An antibody Fv against a sigma-70 region 4 domain protein

The starting design is an antibody Fv set against a helical patch of an RNA polymerase sigma factor 70 region 4 type 2 domain-containing protein from Actinomycetota. All structures and outcomes here come from computation, not from experiment.

Target: MRAKVAQSHSKLRHMSEPKTLAEVLAALPDEERIILVMHYLRSMPPSEIAQKLGVPERSVTAVIAIGKARLSKALGL

Starting design: VH: QVQLVQSGAEVKKPGSSVKVSCKASGGDFDRYDTSWVRQAPGQGLEYLGWIVPVNGDTKYNEKFKGRVTITADKSTSTAYMELSSLRSEDTAVYYCARNALIPIPSRNDSYWGQGTMVTVSS VL: DVVMTQSPLSLPVTLGQPASISCRSSQSLKETFFGTNLYWFQQRPGQSPRRLIYKVSNRDSGVPDRFSGSGSGTDFTLKISRVEAEDVGVYYCMQDHNDLRTFGQGTKLEIK

Predicted complex (target, then binder):
């Protein structure tokens, strides 16, 4: 059963399996990953991230919104 | 290749409003900001404001605050700019532009629409 | 508001000669991890603007290498090493430092 299901539904398993945090972060563009790390792991507010990285604050908040949705989906939240 | 297509030219009376559309034919609508810029005849570029469609954030040039509204419809990949209480000095070509949220060598897209002429006359 | 001041406003140039356009900001545009938020645009007669240079010195795809940008702080420059007929138009600098973009007044480049 397990091997037969895995072989015949390998595409579906890739879609259904939750990803680790490390896998989700590794799949992001570098510029997005650094913003999410600064915000979520270093507890940095968007305005400080914008200032340090030289990106507009609107871009930081947009990346956080995209990343939050992606992380929620990938981690099963 | 992304293409921004704007609505057609408009002739308006003073005191009325105009709403210009800007439809994208490709690209990830959520990974750009969309901005509006105008150019009066023989004049330079003047920035109106921007929208970030993924979260709906906007900001407007203070000169136009209270008269300009920028919106986006993600389902149709279309941004809108509405300018109210039109005056003759609002006669201009109105452009939309789309820019990568974080322009870097590997991800630096920048696109402009063809422009929409808005003429305000009695 | 960050005010961008260009000079000259009118720039007649002989074909094949260099051209230089200055842009000064009313506030320092600080160098950061992703560079400085200073951009250059070209508008040919009858066309929409197009971006030439992003982050001070990076040429957009399809922009000839005769175009170069430089500068830091409050002073920025666009150079054209050898002007060609297709370079006729108006050139704008723009900043995106403080979350509200502003353009310089424009520099009209003409062949004399």
């Amino acid at each position: 059963m397990r091997a037969k299901v895995a072989q015949s539904h390998s595409k579906l398993r890739h879609m259904s399996e939750p990803k680790t945090l490390a896998e989700v972060l590794a799949a992001l563009p570098d510029e997005e990953r650094i913003i999410l790390v600064m915000h979520y792991l270093r507890s940095m507010p968007p305005s400080e991230i914008a200032q340090k990285l030289g990106v507009p604050e609107r871009s930081v908040t947009a990346v956080i919104a995209i990343g939050k949705a992606r992380l929620s989906k990938a981690l099963g939240l | 290749q992304v293409q921004l297509v704007q609505s057609g030219a408009e002739v308006k009376k003073p005191g009325s409003s105009v709403k210009v559309s800007c439809k994208a034919s490709g690209g990830d609508f959520d990974r750009y900001d969309t901005s509006w810029v105008r150019q009066a005849p023989g004049q330079g570029l003047e920035y109106l404001g921007w929208i970030v469609p993924v979260n709906g954030d906007t900001k407007y040039n203070e000169k136009f605050k209270g008269r300009v509204t920028i919106t986006a419809d993600k389902s149709t990949s279309t941004a809108y700019m509405e300018l109210s209480s039109l005056r003759s000095e609002d006669t201009a070509v109105y452009y939309c532009a789309r820019n990568a949220l974080i322009p870097i060598p590997s991800r630096n897209d920048s696109y402009w629409g063809q422009g929409t002429m808005v003429t305000v006359s009695s | 508001d960050v005010v961008m001041t260009q000079s000259p406003l009118s720039l007649p140039v002989t074909l094949g000669q260099p051209a230089s356009i200055s842009c000064r900001s009313s506030q320092s545009l600080k160098e950061t991890f992703f560079g400085t938020n200073l951009y250059w645009f070209q508008q040919r007669p009858g066309q929409s603007p197009r971006r030439l240079i992003y982050k001070v010195s990076n040429r957009d795809s399809g922009v000839p290498d005769r175009f170069s940008g430089s500068g830091s702080g409050t002073d920025f420059t666009l150079k054209i090493s050898r002007v060609e007929a297709e370079d006729v138009g108006v050139y704008y600098c723009m900043q995106d430092h403080n979350d509200l973009r502003t353009f310089g007044q424009g520099t009209k480049l003409e062949i004399k």

H: and L: mark the binder's heavy and light chains, and unprefixed residues are the target's. Numbering runs sequentially along each chain. Each round makes swaps in the parent, the best design so far.

At the start, R58 forms salt bridges with H:D33, L:D96 and L:D99 and rests against H:W50 and H:V52. The first light-chain binding loop holds L53, G54 and V55, where a target helix gives way to a loop. H:R31 pairs with E32, and the third heavy-chain loop reaches E31, S59 and A62.

Round 1. Does H:V52->W + H:N55->L + L:R101->W tend to improve or spoil predicted binding?

Result: It spoils it badly. In the parent, H:V52 touches R58 and A62, H:N55 grazes the same helix, and L:R101 sits near the like charge of R58. The variant cannot be placed reliably. The tryptophans may crowd R58, but no single swap can be blamed.

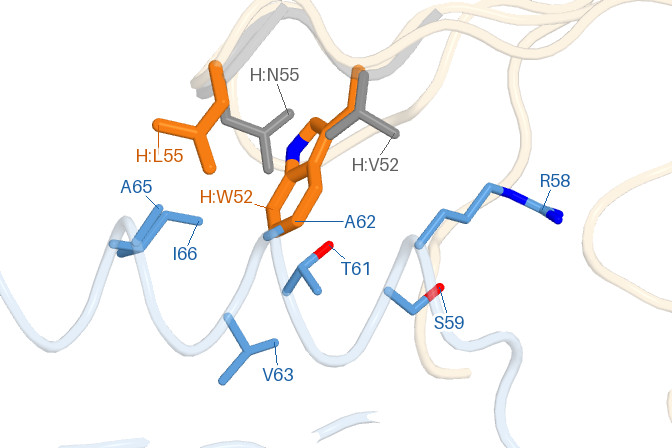
H:V52->W + H:N55->L overlaid on the parent's pose near R58, T61 and A62, with old side chains gray, new ones orange and target residues blue. These views use one predicted model apiece and draw its polar contacts as dashes; some don't hold up in repeat predictions, and the text doesn't count them.

Round 2. How would you characterise the effect of H:R31->I?

Result: Unfavourable; predicted binding suffers. The arginine pairs with E32 and leans on I66, while the variant has no dependable pose. Losing the salt bridge probably costs more than is gained by removing a positive charge near R70.

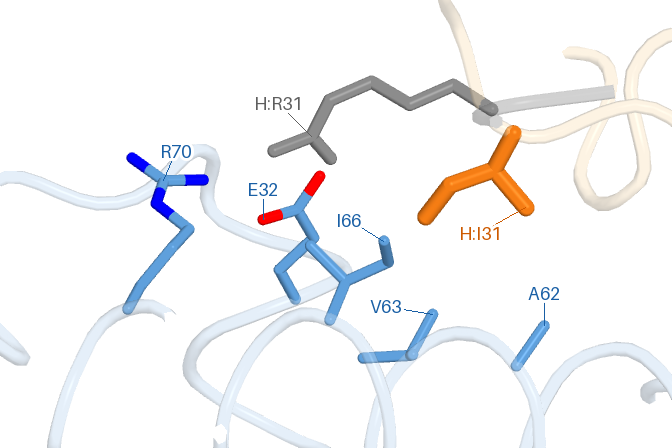
H:R31->I with E32, I66 and R70.

Round 3. Is binding expected to diminish with H:D30->M + L:D99->R + L:R101->E?

Result: Yes, greatly. H:D30 only brushes I66, but L:D99 holds R58 by both a salt bridge and a hydrogen bond to its backbone. The new pose is uncertain. Arginine at L:99 plausibly repels R58 despite the added glutamate, though the swaps are not separated.

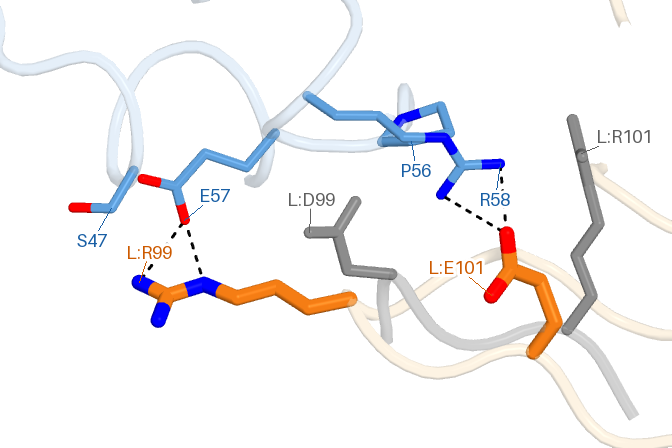
L:D99->R + L:R101->E with P56, E57 and R58.

Round 4. How would you rate H:D33->E + H:A100->P + L:T32->G?

Result: Highly beneficial, by prediction, and this becomes the parent. H:E33 keeps the salt bridge to R58, and H:100 makes no steady contact before or after. Glycine gives up the threonine's hydrogen bonds to L53 and G54, while neighbouring L:F33 gains backbone hydrogen bonds with K52 and L53. L:F33 also leaves I34, and H:I102 leaves V55. Glycine may let the backbones fit together, but the longer acid or the stiffening proline could also be responsible.

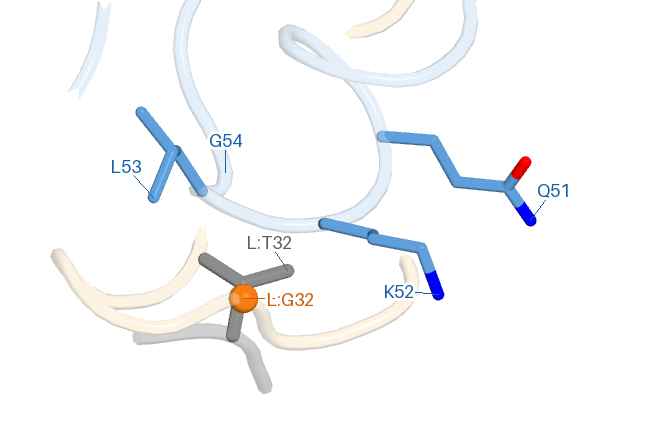
L:T32->G with Q51, K52, L53 and G54.

Round 5. Should you expect H:D30->N to leave binding intact or change it?

Result: Predicted binding stays about the same, and the swap is not kept. Acid and amide both merely skim I66, so this charge seems to matter little.

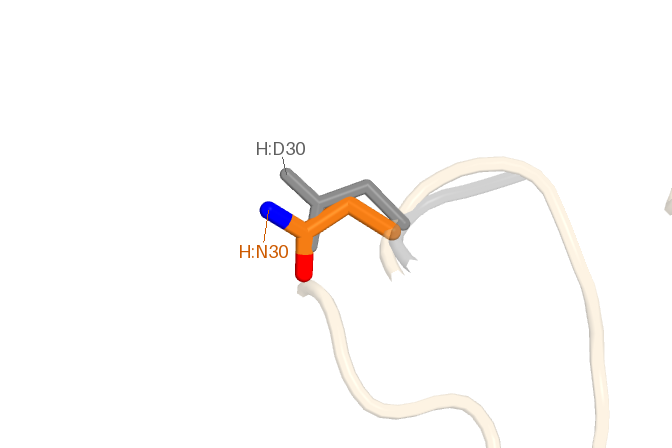
H:D30->N, with no target residue close enough to draw.

Round 6. Does L:N37->Y leave modelled binding unchanged?

Result: No, it drops sharply. Tyrosine trades the asparagine's hydrogen bond to the G54 backbone for contact with V55 and P56. Other hydrogen bonds go too: L:F33 to K52, L:F34 to L53 and L:K55 to G54. The large ring probably wedges the light chain away from the target's backbone.

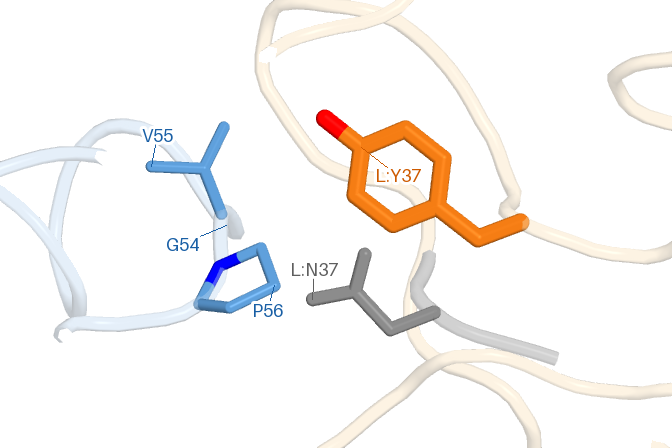
L:N37->Y with G54, V55 and P56.

Round 7. Is H:D57->N predicted to improve or spoil binding?

Result: It seems to do neither, so the parent stays. Either residue only grazes T61. H:R31 loses its contact with I66, at no evident cost.

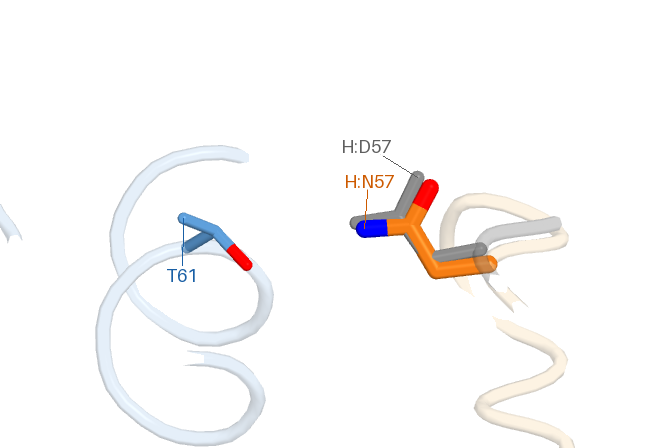
H:D57->N with T61.

Round 8. What is the effect of H:V54->R + L:F34->R + L:D96->Y?

Result: Very unfavourable; computed binding suffers heavily. In the parent, H:V54 lies against A62 and I66, L:F34 against E31, L53 and V55, and L:D96 pairs with R58. No trustworthy pose emerges. Putting charges on largely nonpolar surfaces and taking an acid from R58 could each contribute.

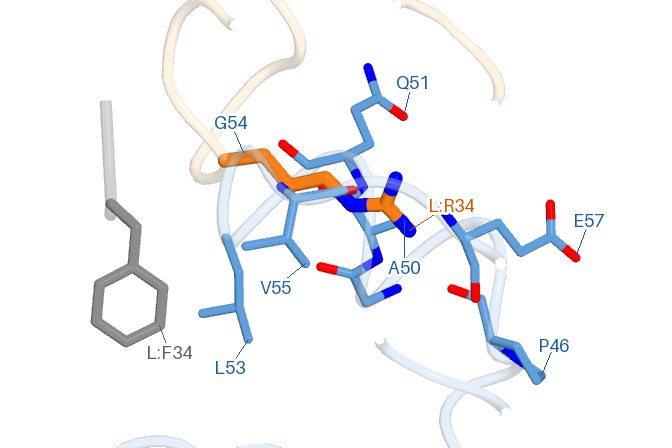
L:F34->R overlaid on the parent's pose near L53, G54 and V55.

Round 9. Is predicted binding diminished by H:N55->D + L:G32->T + L:F33->A?

Result: Yes, severely. H:N55 and L:G32 touch the target only lightly, whereas L:F33 rests on L53 and bonds to the K52 and L53 backbone. The variant's placement is unresolved. Restoring threonine and removing the ring may undo that fit, and the new acid may play a part.

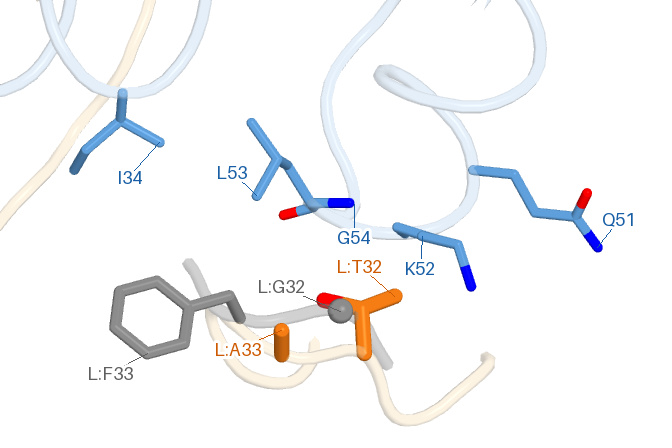
L:G32->T + L:F33->A with I34, K52, L53 and G54.

Round 10. How does H:R31->K rate as a modification?

Result: Beneficial, by prediction, and it is carried forward. Lysine keeps the salt bridge to E32 and stays near R70, but no longer leans on I66. H:P103 now meets V55 and P56, and H:N55 replaces H:V54 against A62. The slimmer cation may preserve the charge pair while letting the other loops settle.

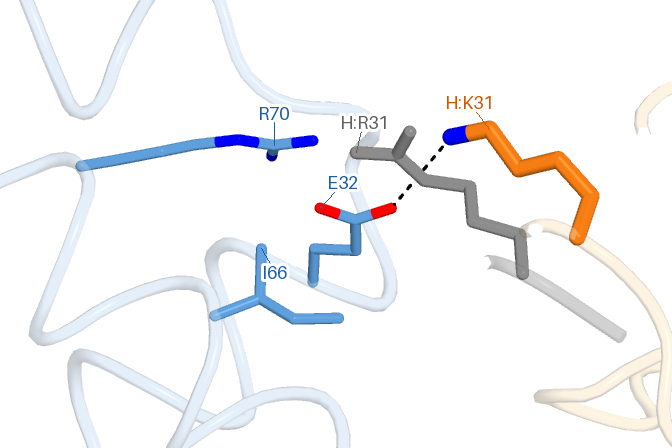
H:R31->K with E32, I66 and R70.

Round 11. Should H:E33->D + H:I102->V + L:G32->D leave predicted binding intact or change it?

Result: Change it, much for the worse. H:E33 pairs with R58, H:I102 contacts E31 and V63, and L:G32 skims Q51 through G54. Without a reliable new pose, the cause is open: the shortened side chains may lose reach, or aspartate may not fit where glycine does.

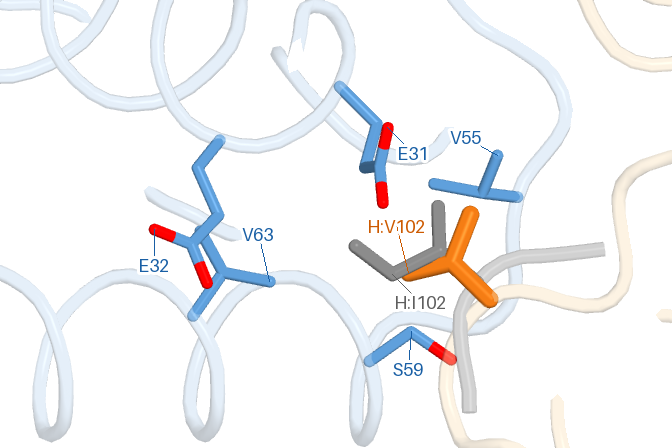
H:I102->V with E31, V55, S59 and V63.

Round 12. Does H:L101->Y leave binding unchanged?

Result: No, predicted binding goes down. Tyrosine keeps the backbone hydrogen bond to S59 and spreads from A62 onto S59 and I66. H:V54 regains A62, but the contacts of H:K31 with E32, H:N55 with A62 and H:P103 with V55 disappear. The added bulk seems to displace more useful interactions.

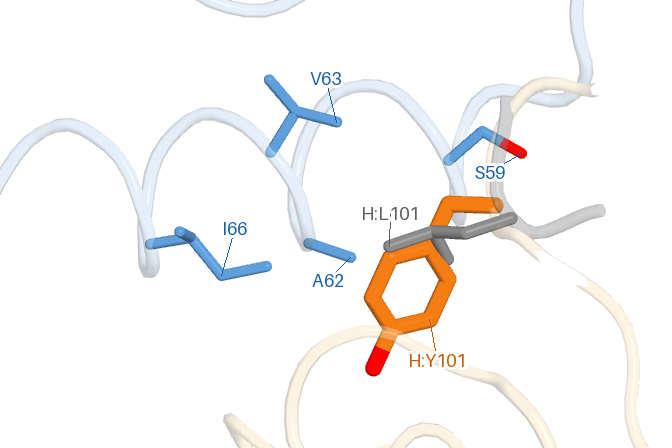
H:L101->Y with S59, A62, V63 and I66.

Round 13. Does H:W50->Y + L:G32->K + L:F33->M tend to improve or spoil computed binding?

Result: It spoils it by a wide margin. Tyrosine still lies against R58, and lysine adds a hydrogen bond to the Q51 backbone while pressing on L53 and G54. Methionine touches I34 and L53 but lacks the backbone bonds of L:F33. The heavy-chain contacts lost in round 12 go again, although H:R107 picks up E32. Disturbed backbone pairing is a plausible cause, but no swap is isolated.

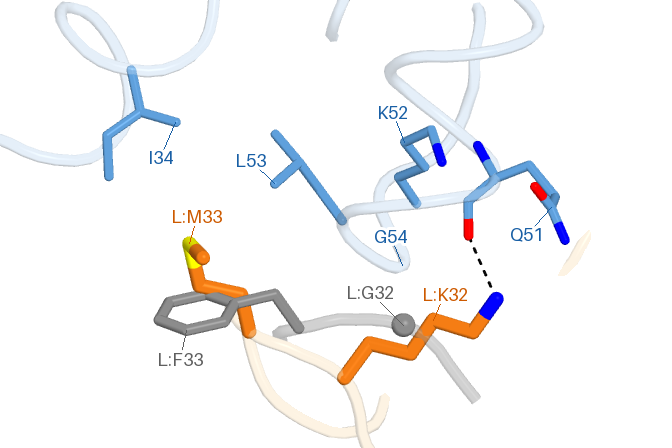
L:G32->K + L:F33->M with I34, Q51, K52 and L53.

Round 14. How would you describe the effect of L:F34->L?

Result: Unfavourable; modelled binding weakens. Leucine still meets E31 and V55 and keeps the backbone bond to L53, but no longer nestles against that residue. Once more H:K31 loses E32, H:N55 loses A62 and H:P103 loses V55. The broader ring may help seat the whole Fv.

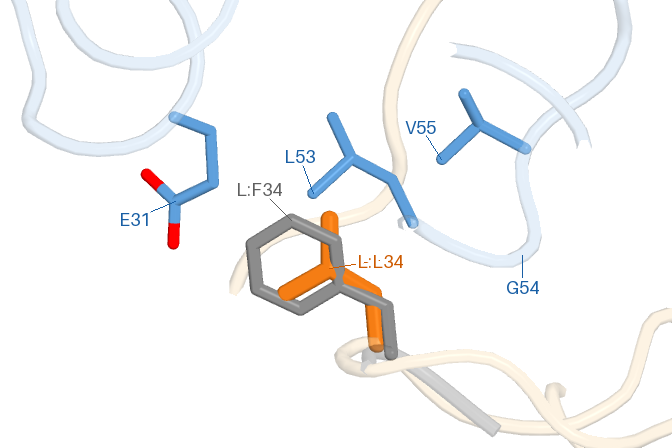
L:F34->L with E31, L53, G54 and V55.

Round 15. Is binding diminished in the H:D109->E variant?

Result: No, it is predicted to be much the same, and the parent stays. Neither acid makes lasting contact with the target.

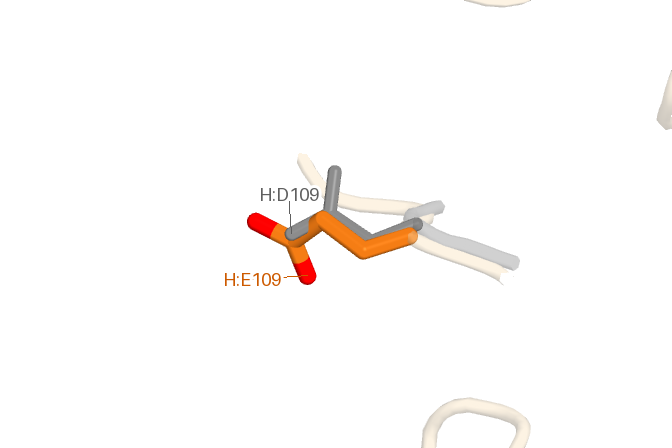
H:D109->E, with no target residue near enough to show.

Round 16. How would you rate H:D30->N now that the parent carries H:K31?

Result: Most likely neutral for predicted binding, and it is not kept. In this parent, neither residue at H:30 touches the target steadily.

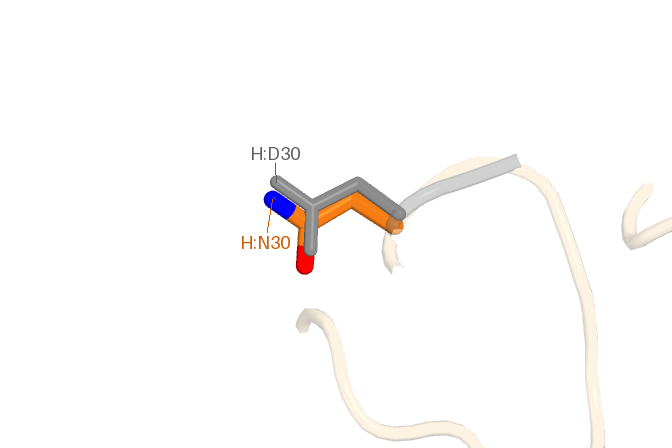
H:D30->N, with no target residue within drawing range.

The best design comes from round 10 and carries H:R31->K + H:D33->E + H:A100->P + L:T32->G. It is predicted to bind far better than the start, with moderate confidence in its modelled interface.

Final design: VH: QVQLVQSGAEVKKPGSSVKVSCKASGGDFDKYETSWVRQAPGQGLEYLGWIVPVNGDTKYNEKFKGRVTITADKSTSTAYMELSSLRSEDTAVYYCARNPLIPIPSRNDSYWGQGTMVTVSS VL: DVVMTQSPLSLPVTLGQPASISCRSSQSLKEGFFGTNLYWFQQRPGQSPRRLIYKVSNRDSGVPDRFSGSGSGTDFTLKISRVEAEDVGVYYCMQDHNDLRTFGQGTKLEIK

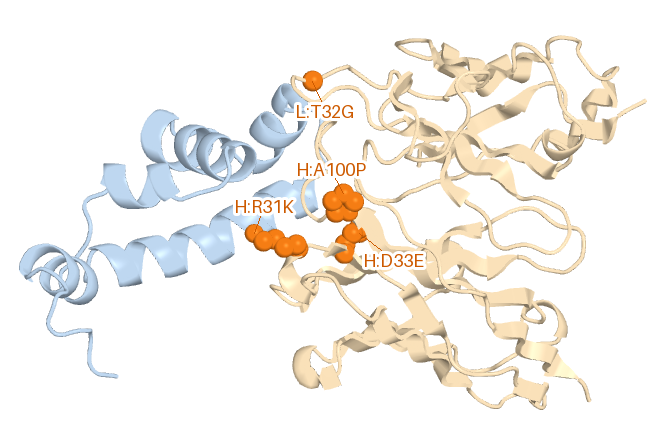
The final complex, with the target pale blue, the binder pale orange and side chains that differ from the start as orange spheres.

The predictions favour a binder that surrounds R58 with acids at H:33, L:96 and L:99, with H:W50 and H:V52 alongside, although these positions change only in combined swaps. Along K52 to V55 they favour backbone hydrogen bonding, with a small polar asparagine at L:37 and phenylalanine over leucine at L:34. Glycine at L:32 and phenylalanine at L:33 appear to suit this fit, again on combined evidence. The acidic E31 and E32 are met by positive charges, H:R107 and H:K31, and at H:31 lysine ranks above arginine and arginine above isoleucine. Leucine at H:101 is enough to cover A62.

The predictions argue against tyrosine at L:37 or H:101, where new contacts come at the expense of hydrogen bonds or a salt bridge. Less directly, they argue against stripping acids from around R58 or putting charges at nonpolar H:54 and L:34. Conservative swaps at H:30, H:57 and H:109 are expected to change little.